# Editing a minibinder against an ACT domain-containing protein

Our target is an ACT domain-containing protein from Bacteroidota.

Target sequence: MIKILGIKIIDRIKEAGLTQGVLSKHASVITTRMGFHEVTDEVCSREAYIIIHLNGDPSEYERLEKDLEVLGGIEIREMVFNSENEPQNNLPGSGNVEILGLLVERAPEVVISVQKIFTSYGCNIRTRLGVNEVFFGQPAGMIILELKGDIKQRLLLERDLKSLQKVHVRTMVF

Starting minibinder: GRNVDVPIEIEKGEDFALVKIKVKDVPVSVEVDSSDLQEIKTEVRDLEVNGKKFTPYIFIIPVGKKVYELVVIFEN

Backbone model:
């Protein structure tokens, strides 16, 4: 089972230290994470987002999630890649930040098709994180997309990616 | 900061820059807006939890008004 956690910290000035403490406590299952926030002169953006790639003992995933759930001032979303079935959606967010997770089974034709879609929707992709994965014993790629732009175009991007075989698509919205 | 010898390749295109990082043979990539990408800062830390030792590699990637923090963690 491959799991990605998304965390929105509502006020990073107040809450980031406690969140970092929990993530450090569970380092054994966190192989890669990417945080981001905006920096402005007015009030240093208080919101922060962390996307966490879990890899390790699944029983520790539950402990991590429980430790996070008792923290105040955060929102948690998840993506689960354990079968070809679409998992249930997370709770609705405000729609300020939309993240797609793509688990791409490695084959040349699949990689080419994914790249063509990224090119067609370049205006809707703000940031792309790519890491290696193993899915049912086979090489795969995990791609995390931070989306931007028109909501209709973002839905078309998601639709086109979901139309590909060997590409597993999950979504989280904050 | 600590002295860190981590290869970072930046392939700049017209609209996007691809930041390719290889940490102990583990490739990670981040694609960001090329016009706003600033100097990347690299840091390595030591972390011990329940008798296990970990080495987090931290990459601070400023892109205009946004700062991305990429962390890749290895168990020693």
């Amino acid at each position: 089972m491959i799991k990605i956690l998304g965390i929105k910290i509502i006020d990073r000035i107040k809450e980031a230290g406690l969140t970092q403490g929990v993530l450090s406590k569970h380092a054994s299952v966190i192989t890669t994470r990417m945080g981001f926030h905006e920096v402005t002169d007015e009030v240093c953006s208080r919101e922060a987002y962390i996307i966490i790639h879990l890899n390790g003992d699944p029983s520790e995933y539950e402990r991590l999630e429980k430790d996070l759930e008792v923290l105040g001032g955060i929102e948690i979303r998840e993506m689960v890649f354990n079968s070809e079935n679409e998992p249930q959606n997370n709770l609705p967010g405000s729609g300020n930040v939309e993240i797609l997770g793509l688990l791409v089974e490695r084959a040349p034709e699949v990689v080419i098709s994914v790249q063509k879609i990224f090119t067609s929707y370049g205006c809707n992709i703000r940031t792309r994180l790519g890491v290696n994965e193993v899915f049912f014993g086979q090489p795969a790629g995990m791609i995390i997309l931070e989306l931007k732009g028109d909501i209709k175009q973002r839905l078309l991007l998601e639709r086109d990616l979901k139309s590909l075989q060997k590409v597993h698509v999950r979504t989280m919205v904050f | 900061g600590r002295n860190v010898d981590v290869p970072i390749e930046i392939e700049k295109g017209e609209d996007f820059a691809l930041v390719k990082i290889k940490v102990k043979d583990v490739p990670v990539s981040v694609e960001v807006d090329s016009s706003d990408l600033q100097e990347i800062k690299t840091e390595v830390r030591d972390l011990e939890v329940n008798g296990k030792k970990f080495t987090p590699y931290i990459f601070i990637i400023p892109v205009g008004k946004k700062v991305y923090e990429l962390v890749v963690i290895f168990e020693n």

Every structure and every effect on binding that follows is computed, and none has been measured.

## 1. F54->I

We begin with F54->I, and predicted affinity decreases sharply. The binder's F54 rests against target A27 and S28, whereas isoleucine reaches only A27. Binder L47 also loses touch with target S24. A shorter, branched side chain probably covers too little of this loop, so we keep the starting design as the parent.

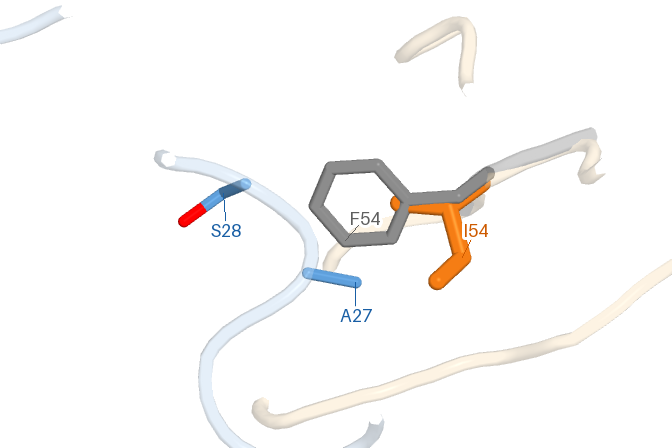
F54->I beside target A27 and S28, with the old side chain in gray, the new one in orange and target residues in blue. In every panel, a dashed line is a polar contact in that particular model; the description keeps to bonds found in a majority of the models.

## 2. V30->E

V30->E underperforms the parent in silico by a wide margin. The binder's valine only grazes target T127, R128 and L129. Glutamate settles against T127, but binder V28 loses its contact with target V131. One plausible reading is that a charge is costly to accommodate here and disturbs the strand around it. Valine stays.

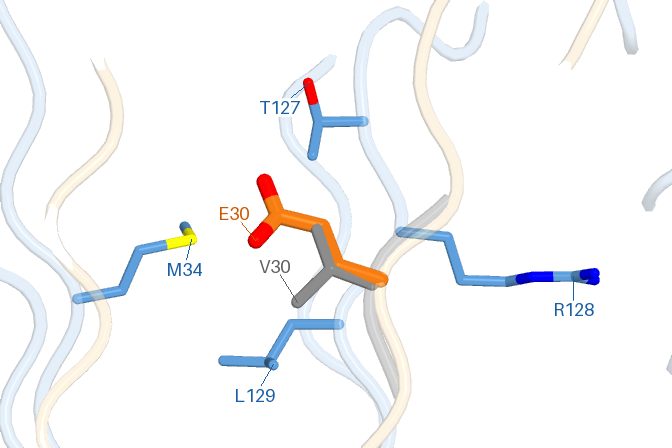
V30->E with target M34, T127, R128 and L129.

## 3. S29->D/V30->R

The pair S29->D/V30->R is computed to be strongly unfavorable. Aspartate keeps serine's backbone hydrogen bond to target G130, and arginine lies against target T127. Binder L70 picks up target L129, but binder V28 again leaves target V131, and binder Y68 loses its hydrogen bond to T127. Charge at position 30 is a suspect once more, though we cannot separate the two edits. Both are dropped.

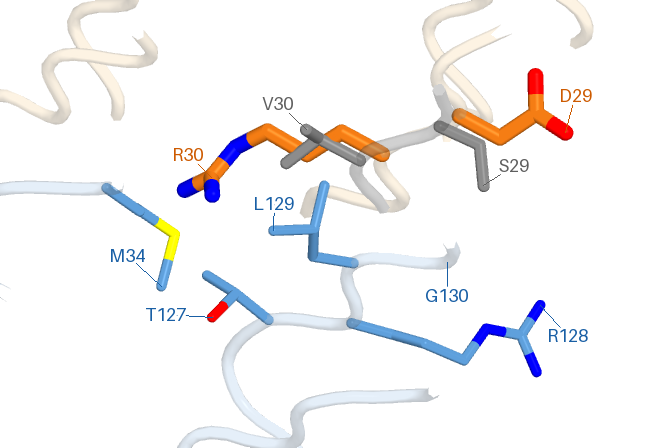
S29->D/V30->R with target M34, T127, R128, L129 and G130.

## 4. V30->T/Y68->V

V30->T/Y68->V is expected to hurt badly. The variant cannot be placed reliably on the target, so we have only the old contacts to reason from. Binder Y68 lies against target M34, F36 and T127 and hydrogen bonds to T127 and E146. Valine has neither that ring nor that hydroxyl, which could explain the result, but the polar threonine may share the blame. We keep neither.

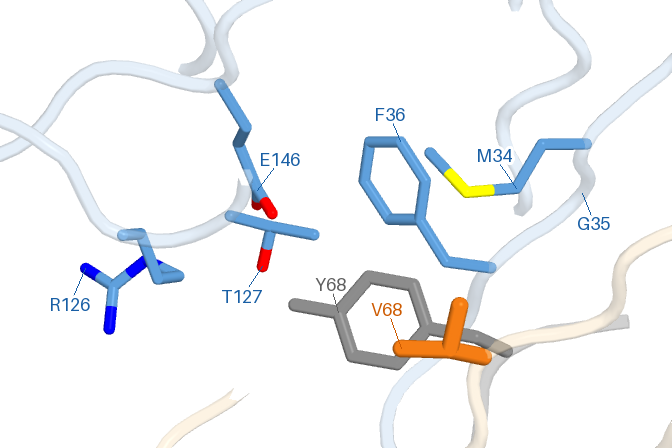
Y68->V near target M34, F36, T127 and E146, with the variant laid onto the parent's pose.

## 5. K66->R

With K66->R, predicted affinity increases. The binder's lysine forms a salt bridge with target E146, and arginine bridges to both E38 and E146, still touching F36 and still close to the like-charged R126. Binder V67 gains contact with target V39, while binder Y68 gives up its hydrogen bond to E146. Arginine's broad charged group seems better able to span the acidic side chains. This becomes the parent.

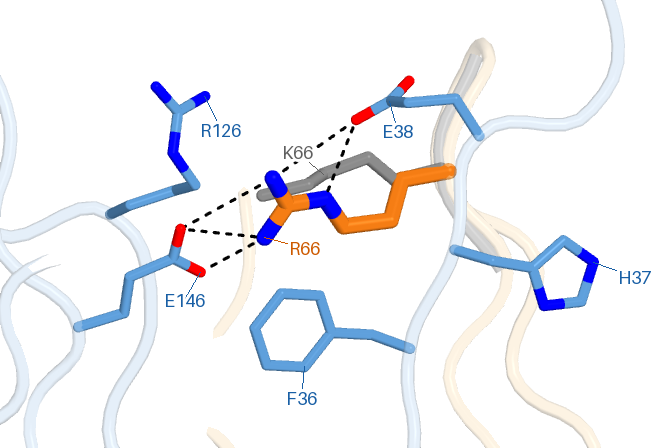
K66->R among target F36, E38, R126 and E146.

## 6. R66->Y

R66->Y underperforms the new parent in silico. Tyrosine touches target E38 and R126, but arginine's salt bridges and its contact with target F36 are gone. Binder K65 now pairs with E38, and binder Y68 regains its hydrogen bond to target E146. Apparently these do not make up for a positive charge at position 66, and arginine stays.

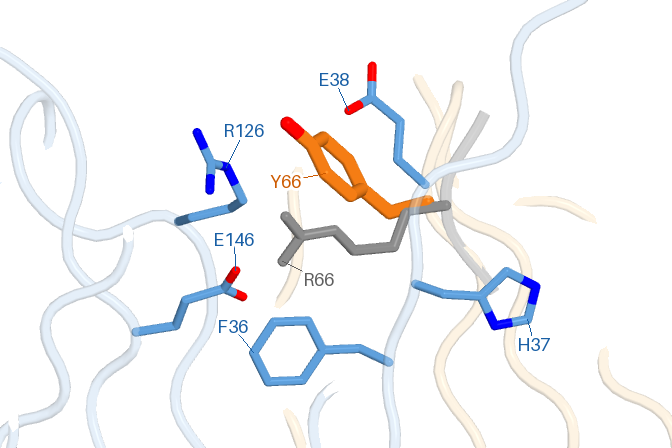
R66->Y among target F36, E38, R126 and E146.

## 7. V49->T

V49->T leaves predicted affinity about where it was. Threonine is close to valine in shape and leans on target K25 just as valine does. Next door, binder N50 gains a hydrogen bond to the K25 backbone, with no evident benefit. The parent keeps its valine.

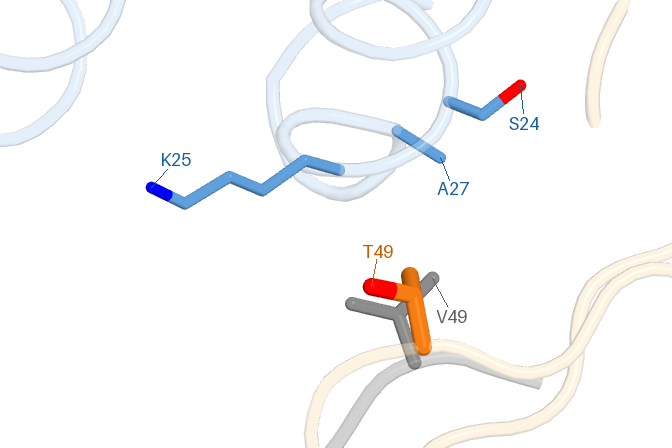
V49->T beside target S24, K25 and A27.

## 8. V67->W/E69->D

V67->W/E69->D performs on a par with the parent in silico. Tryptophan keeps valine's contact with target V39 but no longer lies against H37. The shorter aspartate touches target G35 and loses glutamate's salt bridge to target R33. Notice that the backbone hydrogen bonds to H37 and G35 survive. They may matter more than the side chains, unless the edits offset each other. The parent is unchanged.

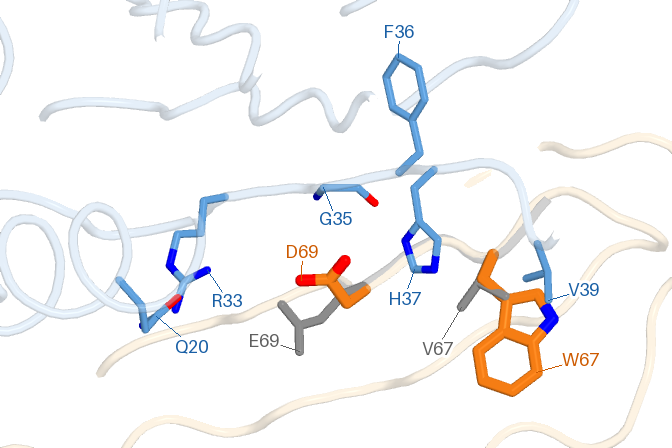
V67->W/E69->D along target R33, G35, H37 and V39.

## 9. E31->L

E31->L is computed to be favorable. The binder's glutamate has a salt bridge with target R128. Leucine gives that up, while keeping the backbone hydrogen bond and still lying along the arginine. The contacts alone do not explain the gain; perhaps the salt bridge never repays the cost of taking water away from the glutamate. We carry L31 forward.

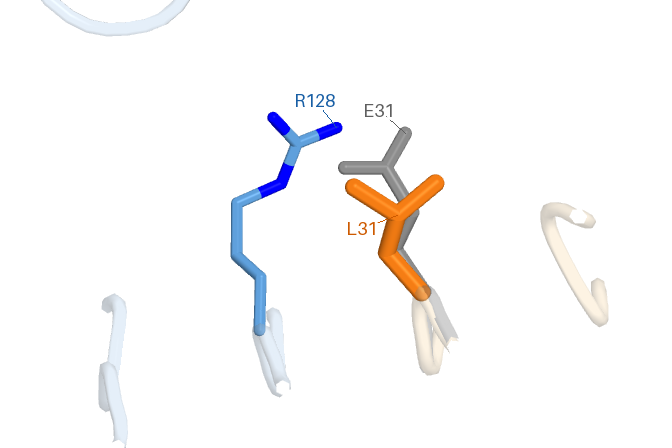
E31->L against target R128.

## 10. V30->L/V49->T

V30->L/V49->T outperforms the parent in silico. Where valine only brushes the target, leucine sits against target L129. Threonine keeps the contact with target K25 and hydrogen bonds to its backbone. Binder D33 also joins in, with a backbone hydrogen bond to target R126 and contact with R126 and K148.

V49->T alone was neutral on an earlier parent, so the leucine is the likelier source of the gain, plausibly through a better hydrophobic fit. Both edits enter the parent.

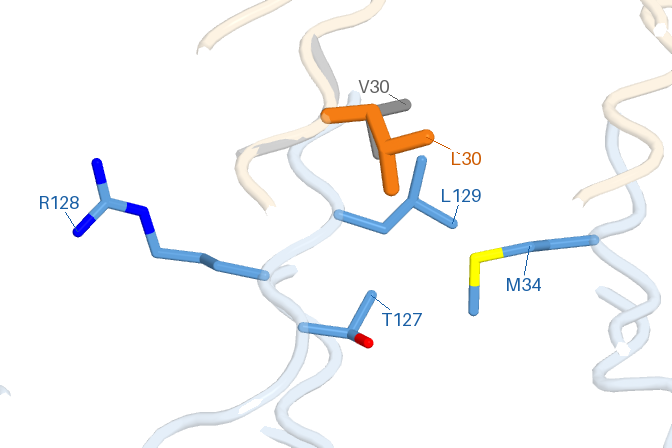
V30->L with target M34, T127, R128 and L129.

## 11. L31->V/L70->F

Predicted affinity falls steeply with L31->V/L70->F. Valine retains leucine's contacts with target R128. Phenylalanine presses against target T32, M34 and L129, which L70 only skims. Binder L30 and V72 gain contact with target T127 and T32, respectively, but binder D33 lets go of target R126 and K148. The ring may crowd the interface, although we cannot clear the valine. Neither edit is kept.

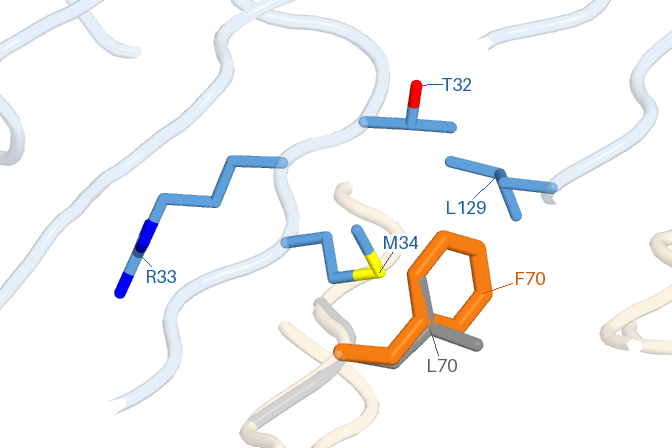
L70->F against target T32, R33, M34 and L129.

## 12. V72->S

V72->S is expected to hurt. Both side chains make only glancing contact with target T31 and T32, so the local contacts tell us little. Farther away, binder L30 gains target T127, while binder V28 loses target V131 and binder D33 loses target R126. Valine favors strand structure more than serine does, and may help hold the binder in shape. It stays.

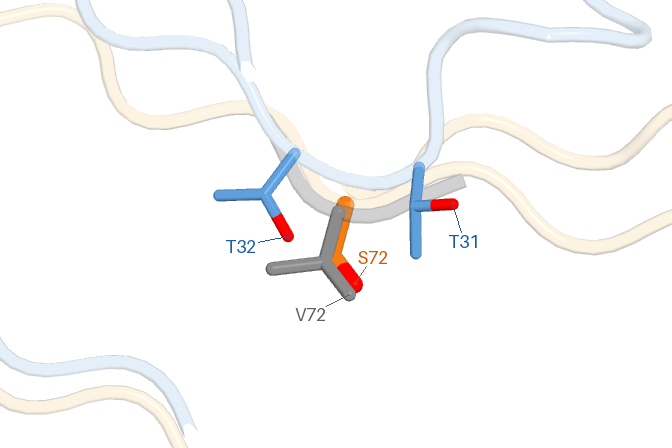
V72->S near target T31 and T32.

## 13. F54->M/E69->Y

F54->M/E69->Y is computed to be roughly neutral. Methionine reaches both target A27 and S28, as phenylalanine does and isoleucine did not, which suggests that reach matters more than a ring. Tyrosine trades the salt bridge with target R33 for contact with H37 and keeps the backbone hydrogen bond to G35. Binder N50 loses its hydrogen bond to target K25. We stay with the parent.

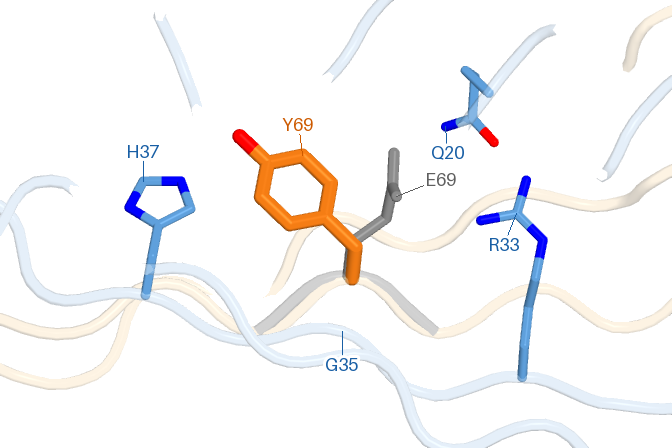
E69->Y near target R33, G35 and H37.

## 14. R66->Q

With R66->Q, predicted affinity decreases. Glutamine still touches target E38, but loses F36, R126 and the salt bridges to E38 and E146. Binder Y68 recovers its hydrogen bond to E146, while binder D33 parts from target R126 and K148. As with tyrosine, a neutral side chain seems a poor match for this acidic pair, so we retain arginine.

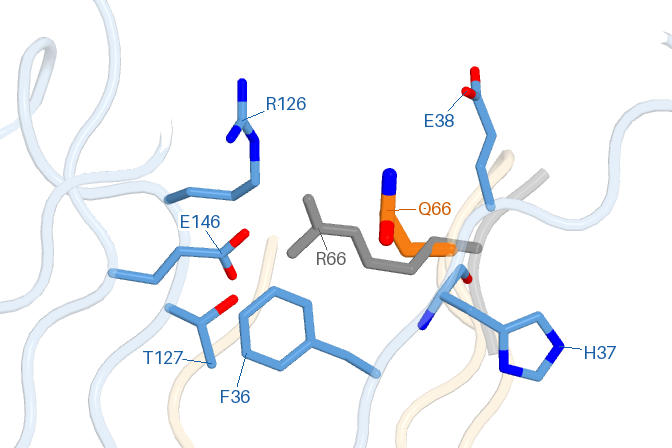
R66->Q among target F36, E38, R126 and E146.

## 15. L31->Q

L31->Q makes no appreciable difference in silico. Glutamine preserves leucine's backbone hydrogen bond and its contact with target R128, and adds a side-chain hydrogen bond to that residue. Since a polar residue matches leucine, the earlier gain over glutamate may owe more to removing the charge than to adding hydrophobic surface. Leucine remains in the parent.

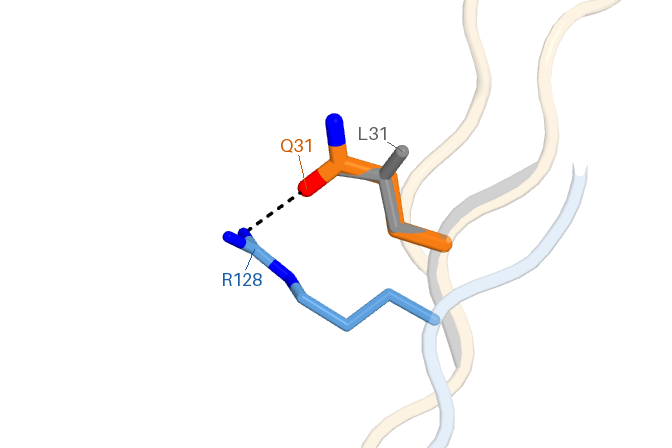
L31->Q against target R128.

## 16. L47->P

L47->P is computed to be unfavorable. The binder's leucine rests on target S24, whereas proline makes no lasting contact. Binder T49 and N50 also lose their hold on target K25. Proline has no backbone NH and fits poorly in strands, so it probably distorts this whole stretch. We keep leucine.

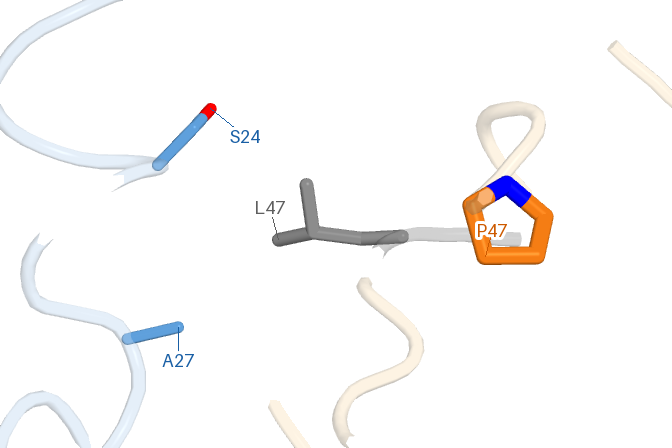
L47->P near target S24 and A27.

## The final design

The best design comes from trial 10 and carries V30->L/E31->L/V49->T/K66->R. It far outperforms the starting design in silico, and its interface is predicted with confidence.

Final sequence: GRNVDVPIEIEKGEDFALVKIKVKDVPVSLLVDSSDLQEIKTEVRDLETNGKKFTPYIFIIPVGKRVYELVVIFEN

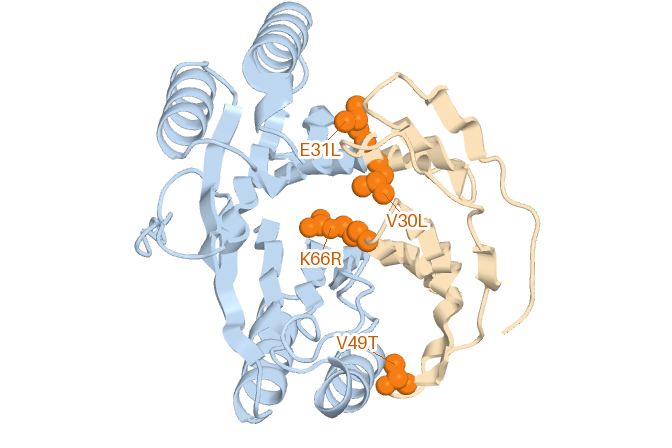
The whole final complex, with the target in pale blue, the binder in pale orange and the side chains that differ from the start as orange spheres.

## What this target wants

The predictions favor a binder that pairs its backbone with the target along two stretches. Binder S29, L31 and D33 hydrogen bond to target G130, R128 and R126. Binder K65, V67, E69, V71 and I73 do the same with target V39, H37, G35, R33 and T31.

On that framework, they favor arginine at binder position 66, facing target E38 and E146, and leucine at 30, against target L129. Position 31 does well with an uncharged leucine or glutamine along target R128. Tyrosine at 68 looks worth keeping for its contacts with target M34, F36 and T127, though it was never changed alone. Position 54 appears to need enough reach to cover target A27 and S28, and leucine at 47 supports the contacts with target S24 and K25. Binder positions 49, 67 and 69 seem more forgiving.

The predictions argue against charge at binder position 30, neutral replacements at 66, isoleucine at 54, proline at 47 and serine at 72. Phenylalanine at 70 is suspect too, although it was tried only alongside valine at 31.